Biochemist: How does an antibody grip a surface that mixes exposed acids and bases with small hydrophobic side chains and bare backbone? That is the problem at this site on a bacteriophage protein from Burkholderiaceae.

The target, possibly a single domain, is: MKAIVEQDLKEAAIAGTIKDFIIEEVEGGFILLTIFARSNVEHVLYTQRKRARTWVNVNSLLEFIVQYKPELPEVRVRLIRRSNN

The starting Fv is: VH: QVQLQQSGPELVRPGASVKMSCKASGYTFNFFRMHWVKQRPGQALEWIGMIFPPLGYKTLNQKFRGKATLNVDKSSNTAYMQLSSLTSEDSAVYYCARHERTGIYWGQGTTLTVSS VL: DIQMTQSPASLSASVGETVTITCRASENIDEYLTWYQQKQGKSPQLLVYNAKKLAEGVPSRFSGSGSGTQFSLKINSLQPEDFGGYFCQHLLIFPYTFGGGTKLEVK

Predicted starting complex, target first:
Amino acid sequence: MKAIVEQDLKEAAIAGTIKDFIIEEVEGGFILLTIFARSNVEHVLYTQRKRARTWVNVNSLLEFIVQYKPELPEVRVRLIRRSNN
Amino acid sequence: QVQLQQSGPELVRPGASVKMSCKASGYTFNFFRMHWVKQRPGQALEWIGMIFPPLGYKTLNQKFRGKATLNVDKSSNTAYMQLSSLTSEDSAVYYCARHERTGIYWGQGTTLTVSS
Amino acid sequence: DIQMTQSPASLSASVGETVTITCRASENIDEYLTWYQQKQGKSPQLLVYNAKKLAEGVPSRFSGSGSGTQFSLKINSLQPEDFGGYFCQHLLIFPYTFGGGTKLEVK
């Protein structure tokens, strides 16, 4: 799993190379995975402090996604499976 | 509803430039990209490029670099496309199209005729 | 650039018939394919997005199928209002190229 920062995402949005996003549930919130065109490799969006950027509010994450690919009609959400449910 | 109202038809001479507009109106709750498309009779539609005003991004199809210039006026919610150094190959209907999460909305088109 | 090959270029059919239009992409575009209808003298209208999903207000007699490089638009039981032009377009990477179009005419 590769890491990217928001500058990489901005450059990809201009180049039109963002294929898909995946929202992944983690402890403490949600992280963003980006898939670029002609690949299936998932890239985790990191902060400049070298950790995965995490959203507590999924609506804020959806607003972020719309800024980079507003044409995307849907986004998959990958949930944490809870075995003691 | 999203509505796109494009400027009226243009008749121009070769070598001139033209600027056409696409005004978005109606209710919108999301950011969107404005795309431009060229349609000539007997040929496939061509994607010219897009502009995304919230982040200041614009991208052109390589084929249209040096031909088309895309701009937006956020205060009037209007996108503009300028075509320069016009030739008869530029005669076409030009559409703006607005991509949103729930749909793709097209303007009515602007007919450009380049005639000597 | 990804090339979109659409067939047939023209098609004659009668009201009540079932027709199929195809698009082939020059490389894998997953499900990032869109179908439009365009009546003569009018702008395109969205029919299908993401290869298989009907746009709001589109009758269920329209259906899209396919993934990867092969895609189809099927129209069951043609109605008089279905005659006109049809285009595919991919939305994977820039440039967002179009198929050559299909003119559906009444027999």

Structural biologist: It has to match charge and shape together. All structures and binding changes here are computed, with none confirmed by measurement. Numbering is sequential along each chain; antibody residues carry VH or VL, and unlabelled ones are the target's.

Biochemist: Does VH F52Y/Y57R with VL I93P give better affinity than the starting design?

Structural biologist: No, far poorer predicted affinity. In CDR-H2, VH F52 lies against Q67 and VH Y57 covers K10, A13 and I14, while VL I93 in CDR-L3 meets A37. The candidate has no reliable pose, so I can only suspect that arginine repels K10 or proline distorts its loop.

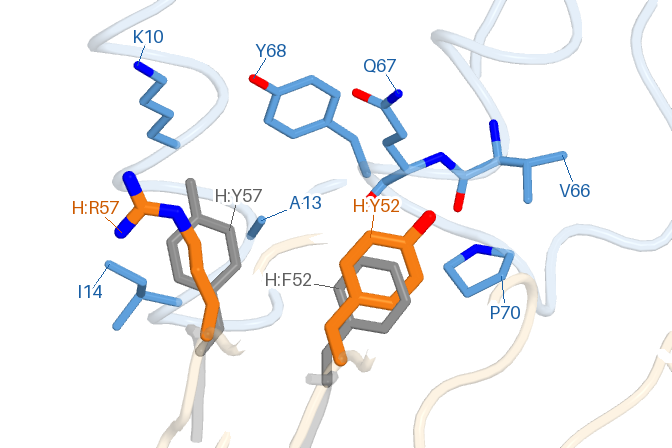
VH Y57R and F52Y near K10, A13, I14 and Q67, with old side chains gray, new ones orange and target residues blue. The close-ups each come from a single predicted structure, whose polar contacts are dashed; the discussion ignores those that don't recur across predictions.

Biochemist: Were the binder to carry VH Y57D/T59S with VL Y32I, how would it fare?

Structural biologist: Likely better than the start, so these mutations carry forward. VH D57 keeps contact with I14, and VH S59 preserves the threonine's hydrogen bond to the I14 backbone. In CDR-L1, VL I32 still rests on K19, but gives up the tyrosine's L72 contact and hydrogen bonds to D20 and the K19 backbone. An acid may suit the neighbourhood of K10, though no salt bridge appears, and the contacts don't explain the gain.

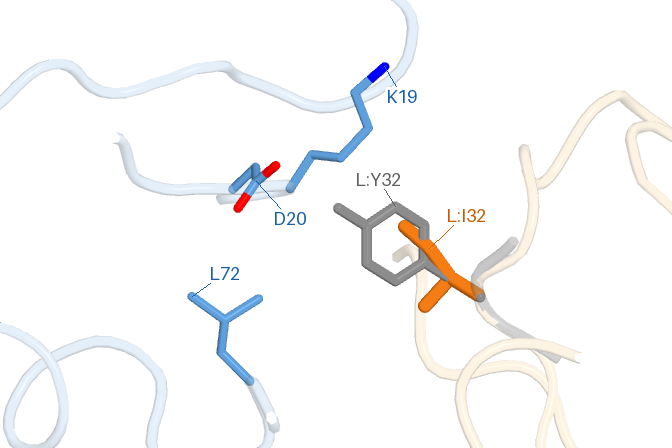
VL Y32I beside K19, D20 and L72.

Biochemist: Is it a worse binder than the best design so far after VH N30Q with VL Y49V?

Structural biologist: Yes, it is predicted to bind worse. VH N30 in CDR-H1 only grazes V66, and glutamine makes no lasting contact. The framework residue VL Y49 lies against P73, which valine scarcely reaches. Aromatic rings pair well with proline, so that loss is a plausible cause.

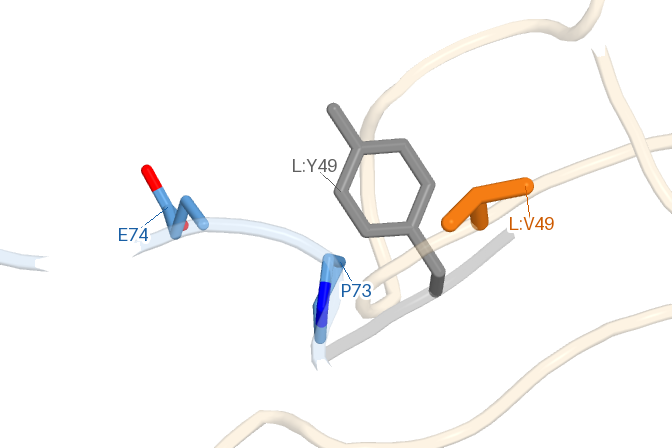
VL Y49V beside P73 and E74.

Biochemist: Does VL D30N/L91F/Y96L improve binding?

Structural biologist: No, the prediction is worse binding. Neutralizing VL D30 removes its salt bridge to K19, and VL L96 loses the tyrosine's contact with E71. VL L91 has a backbone hydrogen bond to K69, whereas phenylalanine leans on E71. VL I32 and VL Y49 also lose K19 and P73, so the new contact probably cannot repay the losses.

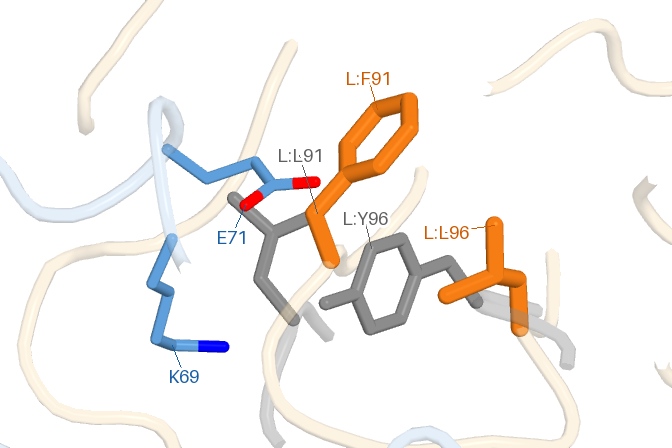
VL L91F and Y96L near K69 and E71.

Biochemist: Will the target be bound less tightly after VH F31P with VL F94L?

Structural biologist: Yes, less tightly in the model. VH F31 brushes V66 and Q67, and proline holds neither. VL F94 covers A15 and G16 and makes a backbone-to-backbone hydrogen bond with G16. Leucine keeps G16 but loses A15. A broad ring may cover such small residues better, though proline could also be disturbing CDR-H1.

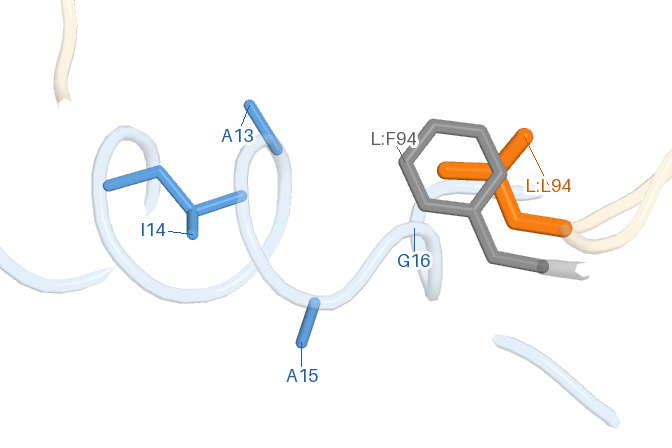
VL F94L beside A15 and G16.

Biochemist: Is VH F31V/S59G with VL F94D likely to gain or lose affinity?

Structural biologist: Likely to lose a great deal. Glycine lacks the hydroxyl of VH S59, and the bond to the I14 backbone goes. VL D94 hardly reaches A15 and loses G16, plausibly because a carboxylate suits this nonpolar patch poorly. The pose shifts: VH V31 now meets P70, while VH H35 and VH H99 release E71.

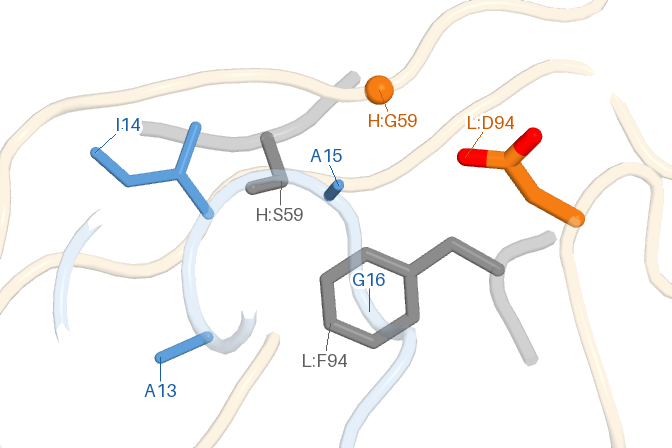
VL F94D and VH S59G near A13, I14, A15 and G16.

Biochemist: Does VH F31V with VL I93L give better affinity than the best design so far?

Structural biologist: Yes, better predicted affinity, and both mutations carry forward. VH V31 has no steady contact, but the phenylalanine was only marginally engaged. VL L93 keeps the isoleucine's contact with A37 and adds R38. Leucine branches farther from the backbone, which may help it reach the arginine, although neither mutation is tested alone.

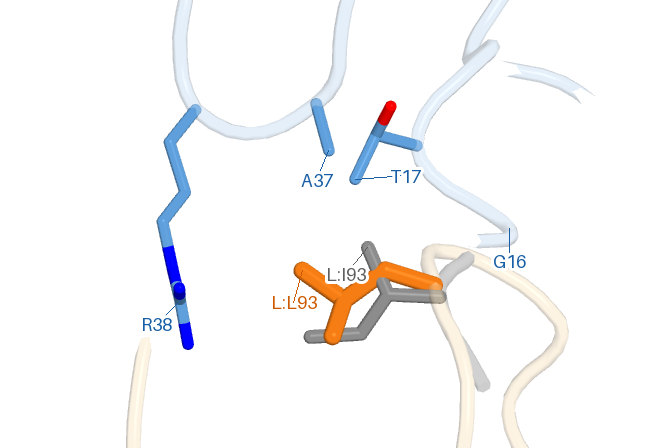
VL I93L beside A37 and R38.

Biochemist: How would VH F52H/E100K fare against that design?

Structural biologist: Likely worse. VH F52 by now sits on A13 and I14; histidine instead lies against Q67 and hydrogen-bonds to its backbone. In CDR-H3, VH E100 skims P70, and lysine finds no partner. VH R33 gains a bond to the A13 backbone, but VL F94 loses its bond to G16. New polar contacts seem not to replace the hydrophobic cover, though the charge reversal may matter too.

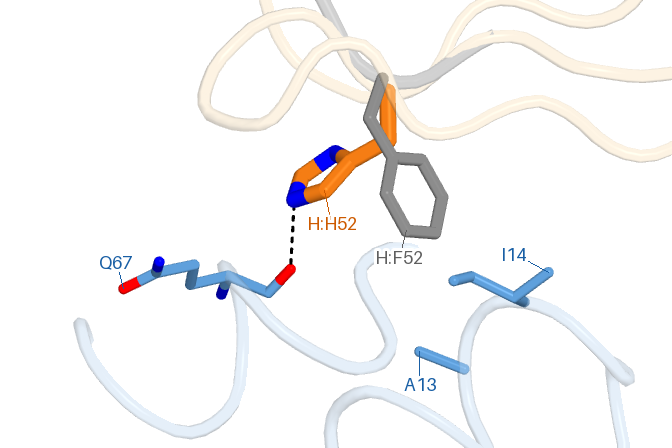
VH F52H near A13, I14 and Q67.

Biochemist: Is it a worse binder after VH R33H with VL Y96D?

Structural biologist: Yes, far worse by prediction. VH R33 in CDR-H1 forms a salt bridge with E71, hydrogen-bonds to the Y68 backbone and rests on P70. Histidine keeps P70 and bonds to the Q67 backbone, but the salt bridge is gone. VL D96 puts an acid beside E71 where tyrosine lay, and VH H35 loses its hold there. E71 thus trades a countercharge for likely repulsion.

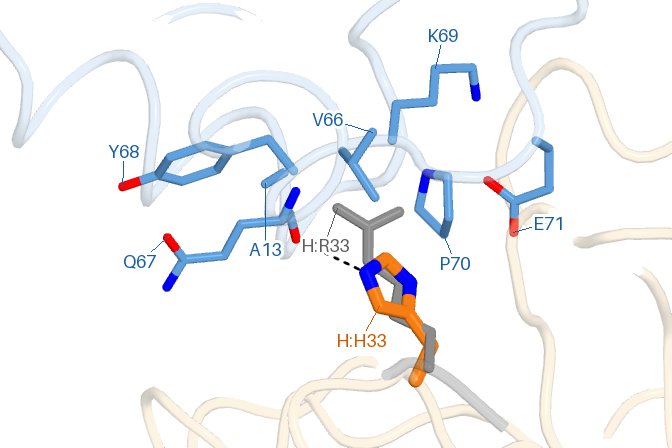
VH R33H near Q67, Y68, P70 and E71.

Biochemist: Does VL N50H/K53E improve binding?

Structural biologist: No, modelled binding is much worse. In CDR-L2, VL H50 settles against P73, which the asparagine only brushes. But VL K53 forms a salt bridge with E74, and glutamate makes no stable contact, as one would expect of an acid facing an acid. VH H35 and VH H99 also lose E71, so the disturbance reaches the other chain.

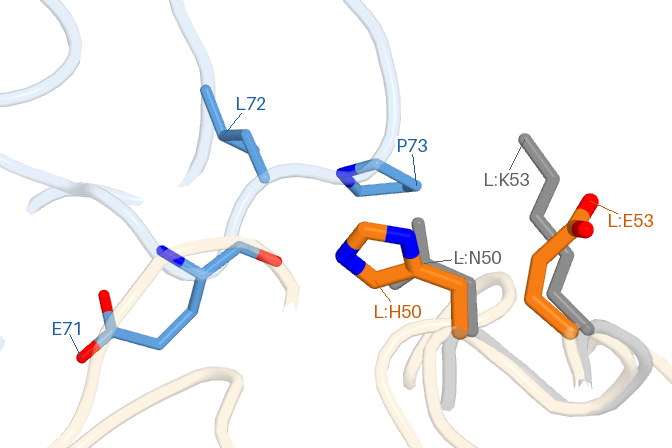
VL N50H and K53E near E71, L72 and P73, with the old binder laid onto the new pose.

Biochemist: Will the target be held less tightly after VH H35L/R101H with VL F94M?

Structural biologist: Yes, far less tightly, the prediction says. VH H35 hydrogen-bonds to E71, which a leucine side chain cannot do. VH R101 at this stage contacts V66, and VL F94 covers A15 and G16. No trustworthy pose emerges, so the new contacts are unknown and the blame cannot be divided.

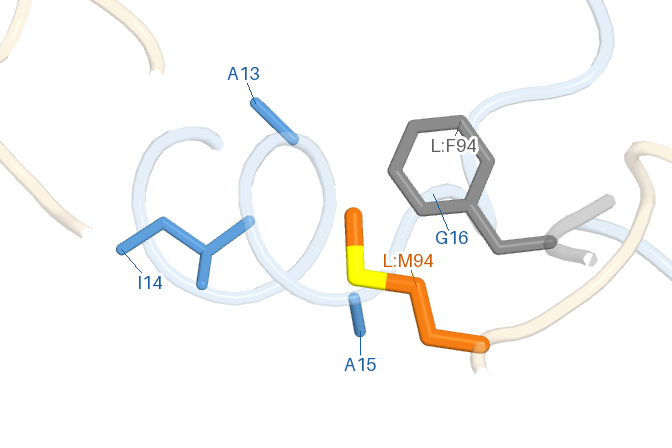
VL F94M near A15 and G16.

Biochemist: Should VH K58T with VL E27I gain or lose affinity?

Structural biologist: It is expected to lose heavily. VH position 58 just grazes I14 as either lysine or threonine. VL E27 in CDR-L1 forms a salt bridge with R38, while isoleucine has no steady partner, and VL L92 also slips off A37. The lost charge pair is the likelier cause, perhaps because it secures this edge of the interface.

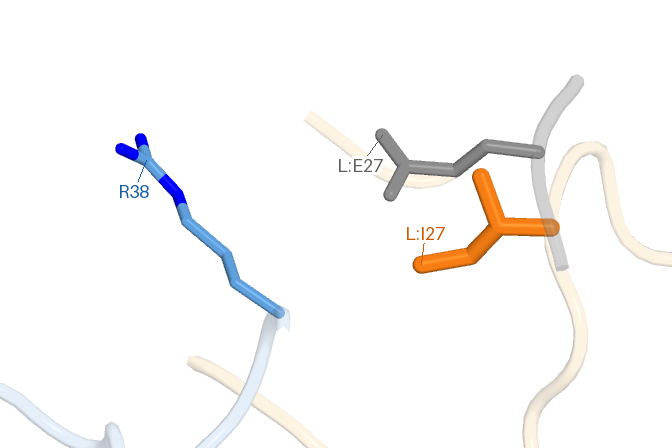
VL E27I beside R38.

Biochemist: Does VH R33I with VL F94T give better affinity?

Structural biologist: No, much poorer computed affinity. Isoleucine cannot reproduce the arginine's salt bridge to E71 or its hydrogen bond to the Y68 backbone, and threonine offers A15 and G16 much less surface than phenylalanine. That is inference from chemistry, since the candidate has no dependable pose.

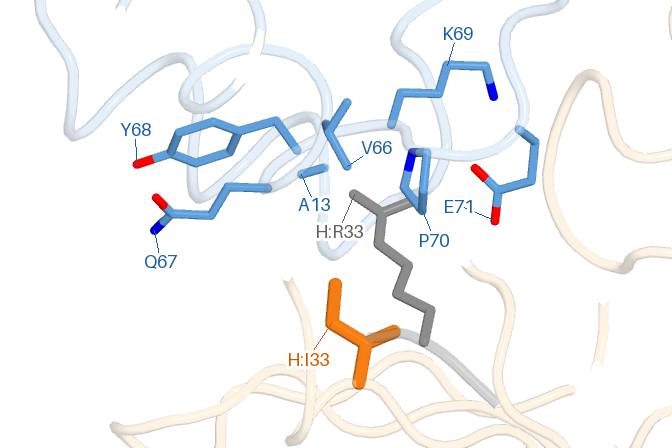
VH R33I near Y68, P70 and E71.

Biochemist: Were it to carry VH H99S with VL L92Y/L93R, how would it compare with the best design so far?

Structural biologist: Likely far worse. VH S99 still meets E71, though VH H35 fits less closely there. VL Y92 keeps the leucine's contacts with K19 and A37 and adds a hydrogen bond to the R38 backbone. VL R93 keeps A37 and R38 but brings positive charge next to R38, and that repulsion may outweigh the new bond.

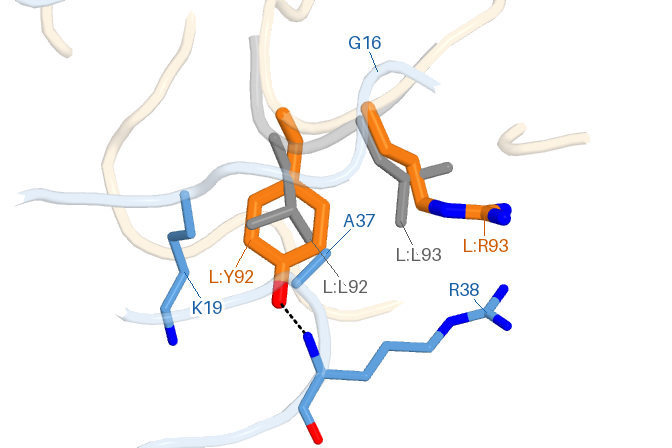
VL L92Y and L93R near K19, A37 and R38.

Biochemist: Is it a worse binder after VH R33D with VL L92Y?

Structural biologist: Yes, it is predicted to bind far worse. Aspartate replaces the arginine that pairs with E71, presumably turning attraction into repulsion, while tyrosine replaces the leucine against K19 and A37. The pose is too uncertain to read contacts from, and VL L92Y is never seen alone.

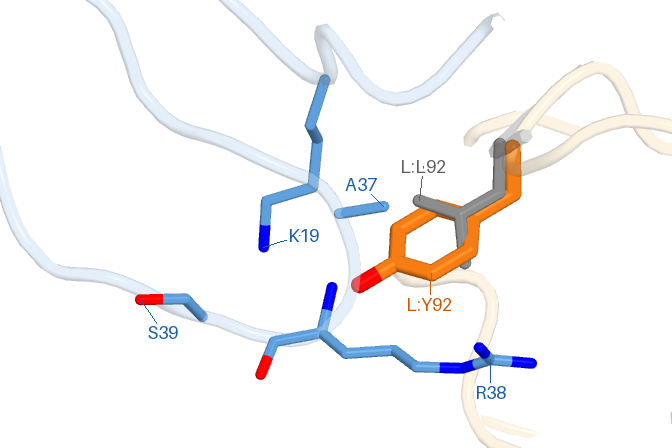
VL L92Y near K19, A37 and R38, with the variant laid onto the earlier design's pose.

Biochemist: Which design comes out best overall?

Structural biologist: The one with VH F31V/Y57D/T59S and VL Y32I/I93L. It is predicted to bind far better than the start, with moderate confidence in its interface.

Its sequence is: VH: QVQLQQSGPELVRPGASVKMSCKASGYTFNVFRMHWVKQRPGQALEWIGMIFPPLGDKSLNQKFRGKATLNVDKSSNTAYMQLSSLTSEDSAVYYCARHERTGIYWGQGTTLTVSS VL: DIQMTQSPASLSASVGETVTITCRASENIDEILTWYQQKQGKSPQLLVYNAKKLAEGVPSRFSGSGSGTQFSLKINSLQPEDFGGYFCQHLLLFPYTFGGGTKLEVK

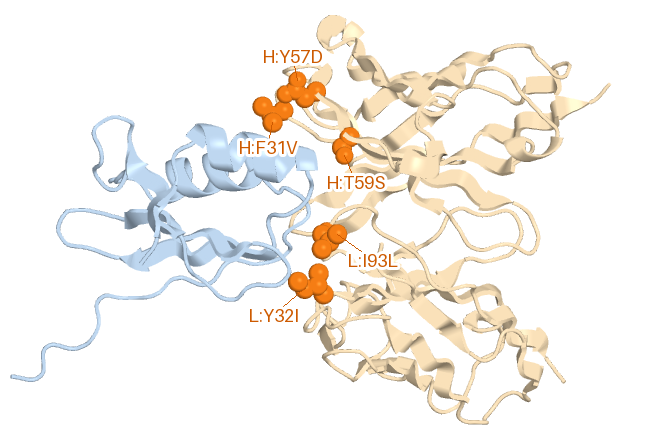
The whole final complex, target pale blue and binder pale orange, with side chains that differ from the start as orange spheres.

Biochemist: So what does this target want from a binder?

Structural biologist: The predictions favor keeping its charges paired. E71 takes an arginine at VH 33 and a hydrogen-bonding histidine at VH 35, flanked by VH H99 and VL Y96. E74 takes a lysine at VL 53, while R38 and K19 take acids at VL 27 and VL 30.

Between those pairs, they favor aromatic rings: VH F52 on A13 and I14, VL F94 on A15 and G16, and VL Y49 on P73. Aliphatic side chains at VL 32, 92 and 93 suit the stretch formed by K19, A37 and R38. Beside I14, VH 57 accepts a small acid, and a hydroxyl at VH 59 reaches the backbone.

Since the mutations come in groups, each preference is an inference. The predictions argue against placing acids near E71 or E74, placing a base near R38, breaking the salt bridges, or swapping those rings for smaller or more polar side chains.